Sequence edits to a minibinder against osmotically inducible protein C

The target was osmotically inducible protein C from Hyphomicrobiales.

Target sequence: MFLAALAACMIKGIERAMPMLKFDLRGVEVKLHGVRQDSPPKMNSIDYELIVDTDETDHRLELLHGNVRKYGTISNTIAEAVRLEGVIRRKV

Starting binder sequence: SPVLAELLRLRRRLRRLYAEADRKLRREGSERVRILLEAIGSYIDFVREGIRVVREMLAEGISYEDNPEDLADAQFFMELARDFIAIMRRLLRQ

Structure prediction before any mutation:
Amino acid sequence: MFLAALAACMIKGIERAMPMLKFDLRGVEVKLHGVRQDSPPKMNSIDYELIVDTDETDHRLELLHGNVRKYGTISNTIAEAVRLEGVIRRKV
Amino acid sequence: SPVLAELLRLRRRLRRLYAEADRKLRREGSERVRILLEAIGSYIDFVREGIRVVREMLAEGISYEDNPEDLADAQFFMELARDFIAIMRRLLRQ
């Protein structure tokens, strides 16, 4: 539940920012991996992988990743509950 | 261009915020502050790319005032930057 909602937010964030930049983004896939503890039950961290279908440069991919990373900054800093870290790569 | 002028103003605000974060990191050495500084730096790069795109469109003769979809996209981009600045200022000054 939580991971699916987070993935949807990340995809929407990517889709809403890219038109202004004239970014040629044919597709985006987000893979999430959560690490939970059982006692007490809570989410400890989320690792993400962004897989993008694009011919844009590596520099522009890092700009896209920076836009997504802001969610991790907010989570890591404000919520203090869930560490959010990840990477971006091209679809092969 | 009003779009270009606003993006330049937002970049200046972000650069000022970056300098504030840098000074705080030097005083405190906090990992929390280091994370905020990195995020602000990345966002400056993001806005810089927006400025580059706007300059390129203007050089091609494209007016945002005459292209409502492009204007709406730019306005949304600027709103995101304003929201980011507001959040980072609050987090930095805790």

All structures and effects on binding reported here were computed, and none was measured experimentally.

Round 1 tested Phe46Ala in the binder's second helix. The starting design, the first incumbent, could not be placed reliably on the target, so the contacts of Phe46 were unknown. Predicted affinity after the edit stood below that of the incumbent. The variant's placement was also uncertain, leaving the decline unexplained.

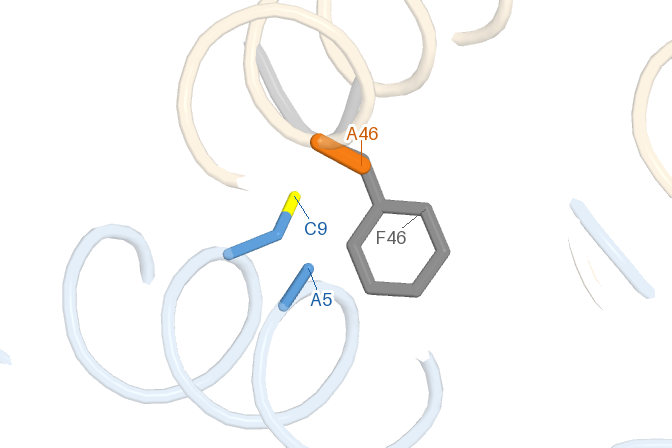
Phe46Ala near target Ala5 and Cys9, with the old binder overlaid on the new pose, the old side chain in gray, the new one in orange and target residues in blue. Throughout, dashed lines are the polar contacts of just the one model drawn; the description keeps to bonds found in a majority of the models.

Round 2 reversed a charge in the second helix with Arg52Glu, where the arginine had no assignable partners. Carrying this edit, the binder was predicted to be weaker than the incumbent. No dependable binding mode emerged to show why.

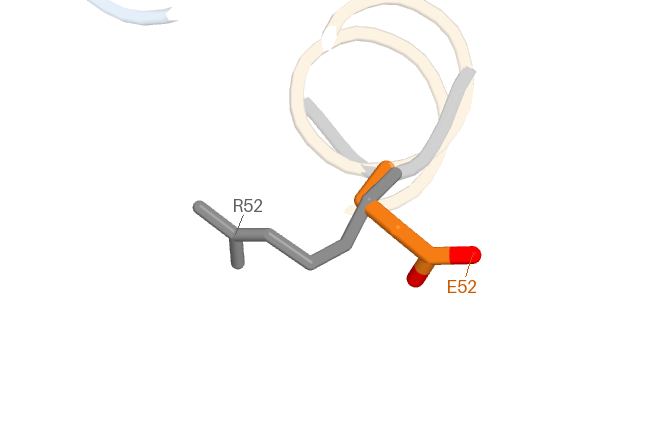
Arg52Glu, with the old binder overlaid on the new pose and no target residue near enough to be drawn.

Round 3 combined Gly50Arg/Phe76Asn in the second and third helices, again at positions with unknown contacts. Following these edits, the modelled complex showed impaired binding. Its geometry remained uncertain, and the two effects could not be separated.

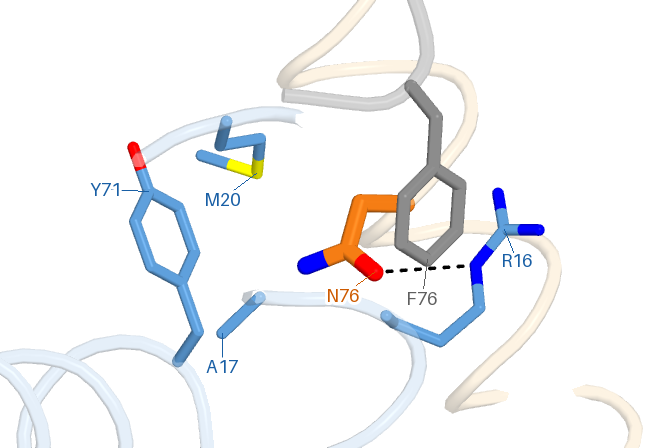
Phe76Asn with target Arg16, Ala17, Met20 and Tyr71.

In round 4, Val53Lys put a long, charged side chain in place of a second-helix valine whose partners were undetermined. The edit was computed to be affinity-reducing. The variant had no trustworthy placement from which to infer a cause.

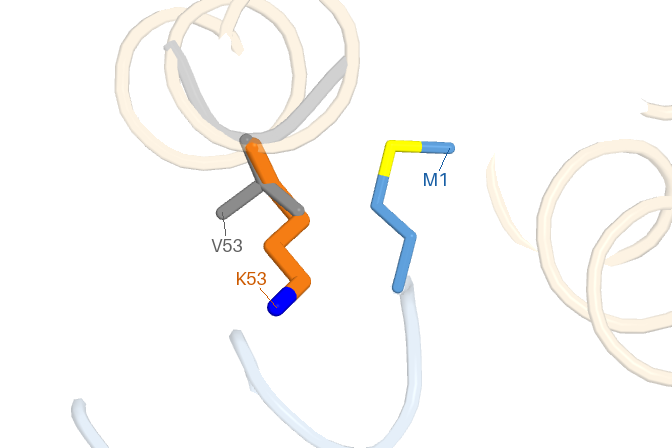
Val53Lys near target Met1, with the old binder overlaid on the new pose.

Round 5 exchanged an acid for an aromatic residue with Glu49Tyr, at another second-helix position without defined contacts. The binding prediction was a loss. How the tyrosine would meet the target remained unresolved.

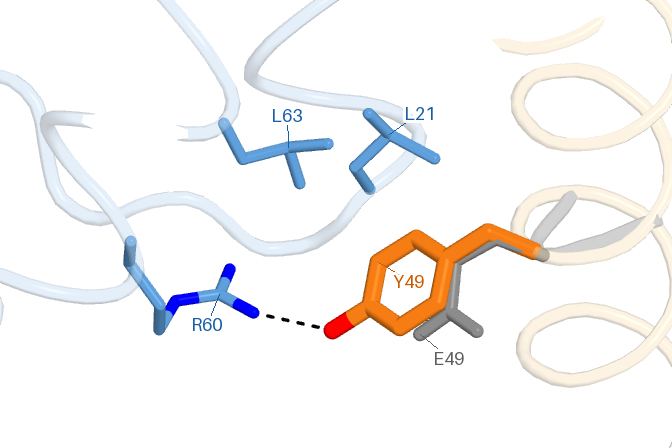
Glu49Tyr near target Leu21, Arg60 and Leu63, with the old binder overlaid on the new pose.

Round 6 tested Asp73Leu, removing a third-helix charge whose partners were likewise unknown. When this edit was made, predicted binding went down. The structure was again too uncertain to interpret, and the starting design remained the incumbent.

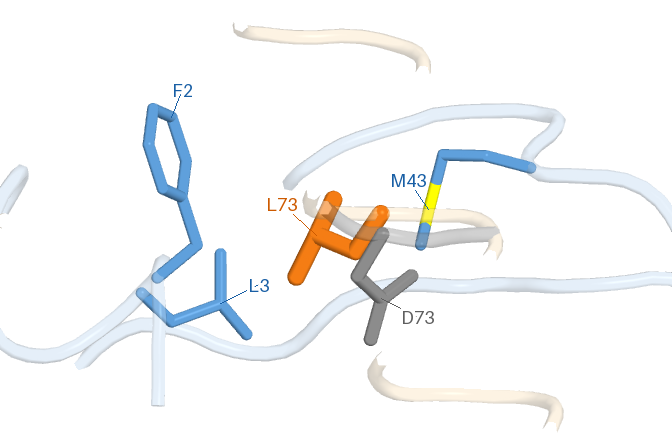
Asp73Leu near target Phe2, Leu3 and Met43, with the old binder overlaid on the new pose.

Round 7 introduced Ala39Glu/Leu80Asp in the second and third helices, substituting acids for two nonpolar residues with no established contacts. Predicted affinity stood far above that of the incumbent, and both edits were carried forward. The binder now adopted a credible pose. Glu39 formed a salt bridge with target Arg69, lay against target Lys70 and Thr73, and hydrogen-bonded to that threonine, while Asp80 formed a salt bridge with target Lys70. Matching this basic patch probably helped fix the binder's orientation, although neither edit could be credited alone.

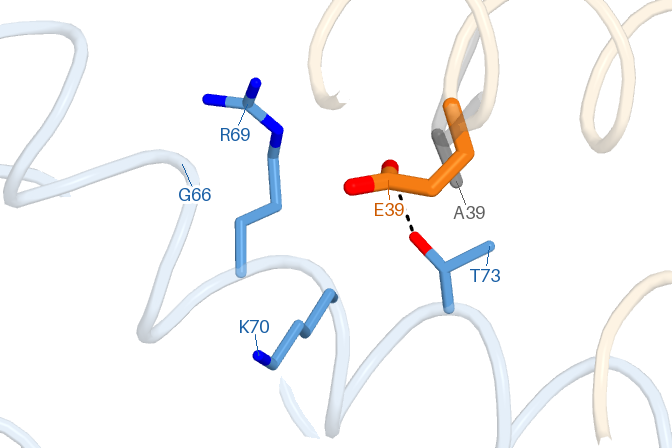
Ala39Glu with target Gly66, Arg69, Lys70 and Thr73.

Round 8 tested Tyr43Gln in the second helix, where the tyrosine had rested against target Lys70. Carrying this edit, the binder was expected to be stronger than the incumbent, and the edit was kept. Gln43 hydrogen-bonded to target Lys70, and binder Asp80 gained a hydrogen bond to target Tyr71. Binder Leu7, Glu49 and Val53 lost packing against target Met20, Arg60 and Lys22, respectively. A flexible amide, able to accept a hydrogen bond, plausibly suited the lysine better than a bulky ring did.

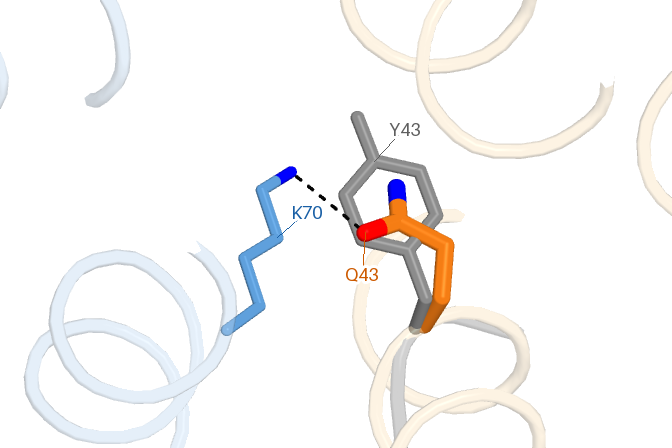
Tyr43Gln with target Lys70.

In round 9, Phe77Asn replaced a third-helix ring that had contacted target Met20 and Leu21. Following the edit, the modelled complex showed severely impaired binding. Asn77 still touched Met20 and hydrogen-bonded to the backbone of target Arg16, but it no longer reached Leu21. Among other shifts, binder Tyr64 lost its packing against target Met20. The new hydrogen bond apparently could not replace the cover that phenylalanine gave this hydrophobic patch.

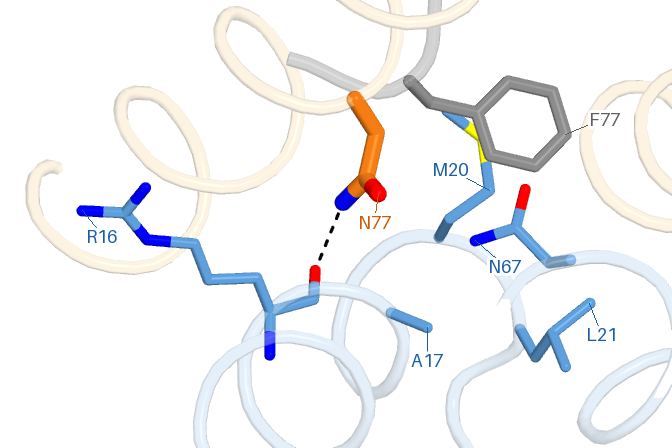
Phe77Asn with target Arg16, Ala17, Met20, Leu21 and Asn67.

Round 10 applied Glu39Asn to the glutamate that paired with target Arg69 and contacted target Lys70 and Thr73. The change was predicted to reduce affinity. Asn39 preserved the Lys70 and Thr73 contacts, including the hydrogen bond, but the salt bridge disappeared, as did a hydrogen bond from binder Ser42 to Arg69. The shorter, neutral side chain probably left that arginine poorly matched.

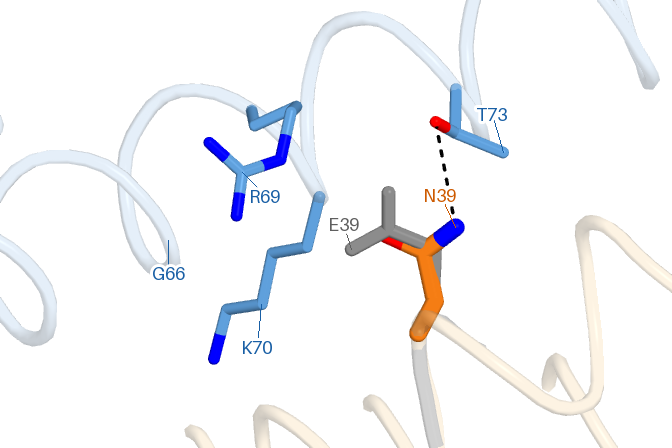
Glu39Asn with target Gly66, Arg69, Lys70 and Thr73.

Round 11 tested Ala74Trp in the third helix, where the alanine had only grazed target Met20. The binding prediction was a large loss. Trp74 made fuller contact with Met20, but binder Tyr64 lost its hydrogen bond to that residue's backbone. Binder Glu39 and Phe46 also lost contact with target Lys70 and Met18, respectively. The large indole may have pushed the surfaces out of register.

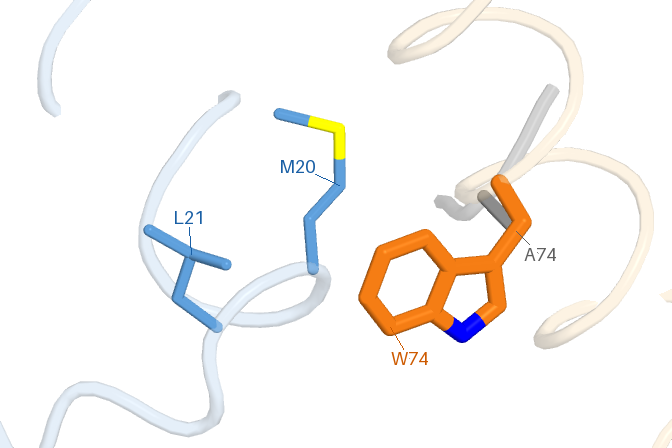
Ala74Trp with target Met20 and Leu21.

Round 12 combined Leu36Phe/Glu39Asn in the second helix. Leu36 had made marginal contact with target Thr77, and Glu39 had engaged target Arg69, Lys70 and Thr73. When both edits were made, predicted binding stayed about the same, and the incumbent was retained. Both new residues lay against target Thr73, to which Asn39 hydrogen-bonded, and the Arg69 salt bridge was again absent. Elsewhere, binder Gln43 gained a hydrogen bond to target Asn67. Because Glu39Asn alone had been unfavorable in the same incumbent, Leu36Phe appeared to compensate, perhaps through added packing.

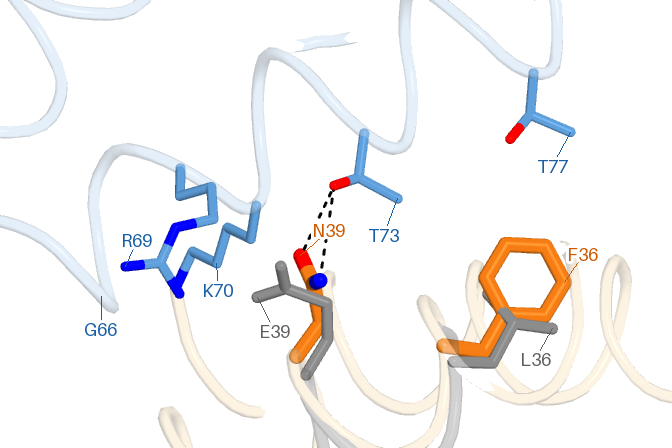
Leu36Phe/Glu39Asn with target Gly66, Arg69, Lys70, Thr73 and Thr77.

Round 13 introduced Glu39Leu/Phe76Asn, replacing the acidic partner of target Arg69 and a ring that had lain against target Arg16 and Ala17. Predicted affinity stood far below that of the incumbent. Leu39 touched target Lys70 and Thr73 but could form neither the salt bridge nor the hydrogen bond. Asn76 retained only the Arg16 contact, and binder Tyr64 disengaged from target Met20. Lost polar interactions and reduced packing may both have contributed, in unknown proportions.

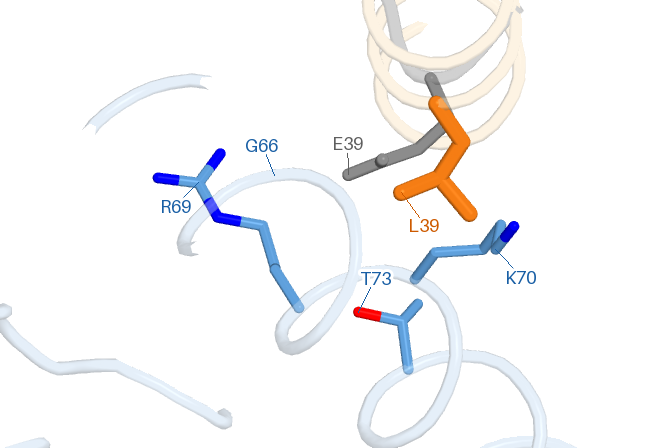
Glu39Leu with target Gly66, Arg69, Lys70 and Thr73.

Round 14 tested Phe77Leu/Asp80Leu in the third helix. Phe77 had covered target Met20 and Leu21, while Asp80 had made a salt bridge with target Lys70 and a hydrogen bond to target Tyr71. Carrying these edits, the binder was predicted to be much weaker than the incumbent. It could no longer be placed reliably, so no new contacts could be assigned. The pair may have weakened a hydrophobic anchor and removed a charged one, but neither effect was isolated.

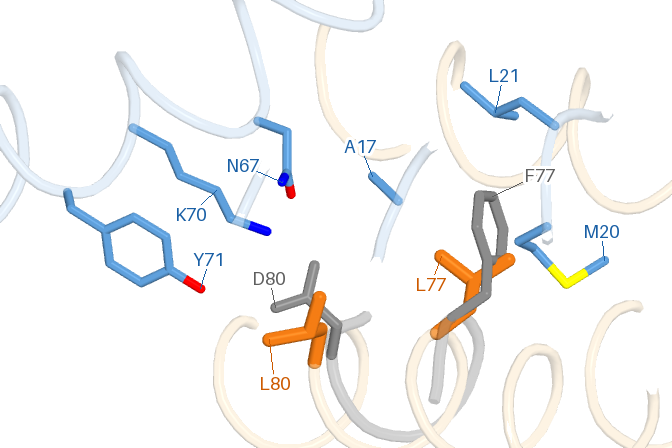
Phe77Leu/Asp80Leu with target Ala17, Met20, Leu21, Asn67, Lys70 and Tyr71.

In round 15, Val53Trp enlarged a second-helix residue that had touched target Leu21. Following the edit, the modelled complex showed impaired binding. Trp53 reached both Leu21 and Lys22 of the target, and further contacts appeared with target Ala17 and Met20. These additions did not explain the decline.

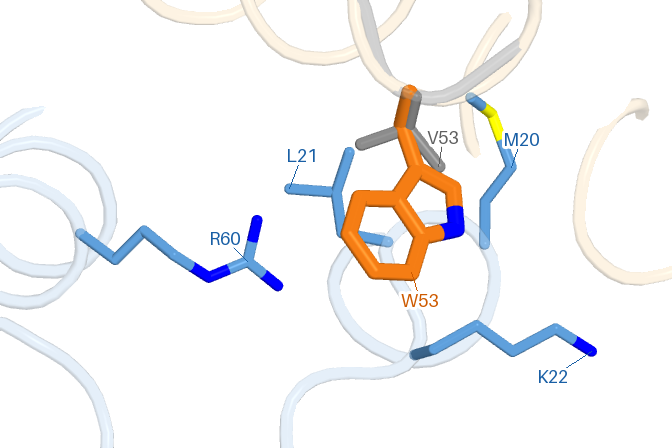
Val53Trp with target Met20, Leu21, Lys22 and Arg60.

Round 16 tested Phe46Leu, at a second-helix ring that had contacted target Met18, Leu21, Leu63 and Asn67. The edit was computed to be affinity-enhancing and was carried forward. Leu46 kept only the Asn67 contact, and binder Ser42 lost its hydrogen bond to target Arg69. However, binder Phe77 gained contact with target Ala17, and binder Asp80 gained packing and a salt bridge with target Arg16. A moderately smaller side chain may have let the third helix settle more favorably. The earlier loss with alanine suggested a limit to such trimming, although it arose in a design without a reliable pose.

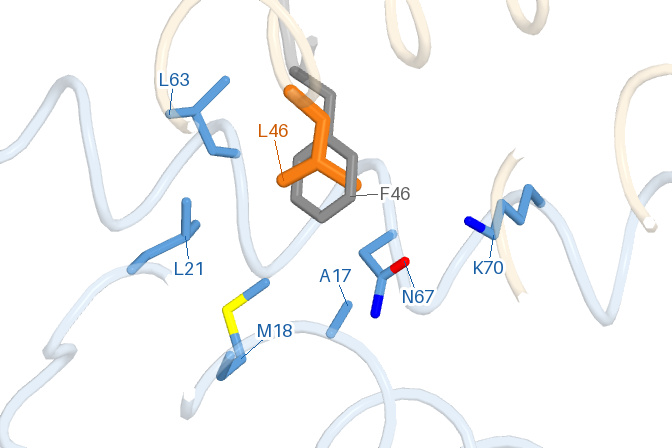
Phe46Leu with target Ala17, Met18, Leu21, Leu63, Asn67 and Lys70.

Round 17 introduced Leu7Tyr in the first helix, where the leucine had just brushed target Met20. The binding prediction was a large loss. Tyr7 settled against Met20, while binder Tyr64 lost both its packing and its backbone hydrogen bond there, and binder Phe77 lost contact with target Ala17. As with Ala74Trp, added bulk beside Met20 seemed to displace more useful interactions.

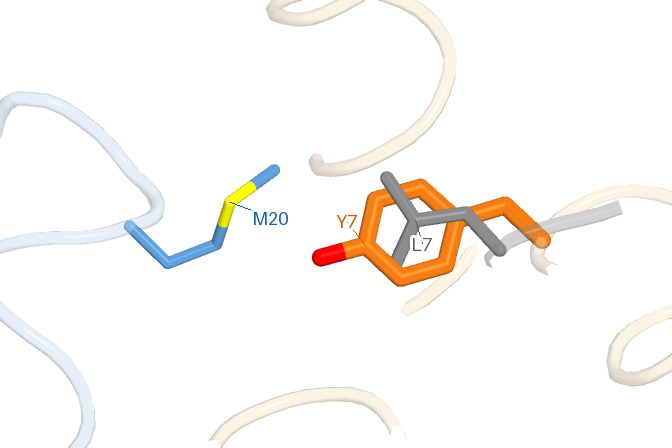
Leu7Tyr with target Met20.

The best design overall was that of round 16, carrying Ala39Glu/Tyr43Gln/Phe46Leu/Leu80Asp. It was predicted to bind far better than the starting design, and its interface was modelled with confidence.

Final binder sequence: SPVLAELLRLRRRLRRLYAEADRKLRREGSERVRILLEEIGSQIDLVREGIRVVREMLAEGISYEDNPEDLADAQFFMEDARDFIAIMRRLLRQ

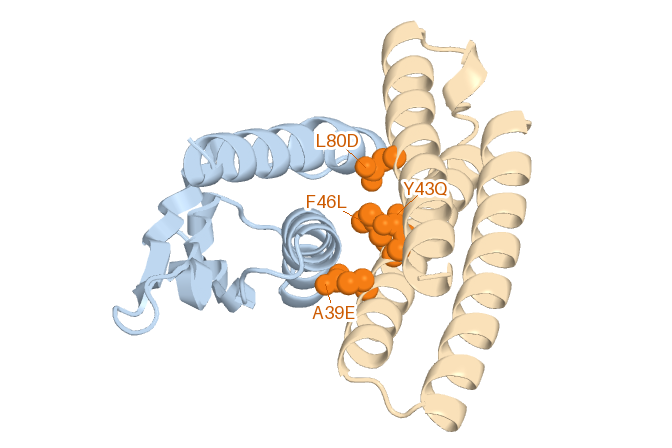
The final complex, with the target in pale blue, the binder in pale orange and side chains that differ from the start as orange spheres.

Taken together, the predictions favored a binder whose second and third helices met the target's basic residues with acidic and polar side chains. Binder Glu39 paired with target Arg69, binder Asp80 with target Arg16 and Lys70, and binder Gln43 hydrogen-bonded to that same lysine. Single edits supported glutamate at position 39 and glutamine at 43, whereas position 80 was only ever changed alongside another. Binder Glu49, Asp70 and Asp83 added salt bridges with target Arg60, Lys22 and Arg16, respectively.

For packing, the predictions favored phenylalanine at binder position 77, over target Ala17, Met20 and Leu21, together with a medium-sized leucine at 46 and a compact valine at 53. They also favored leaving room for binder Tyr64, in a loop, to hydrogen-bond to the backbone of target Met20. Binder Phe84, Ile87, Met88 and Leu91 extended the nonpolar contact along target Lys70, Ile74 and Thr77, but were not varied. The changes to avoid, on these predictions, were uncompensated removal of the acid at binder position 39, a small polar residue at 77, and large aromatic residues at 7, 53 or 74, each of which added local contact yet lowered computed affinity.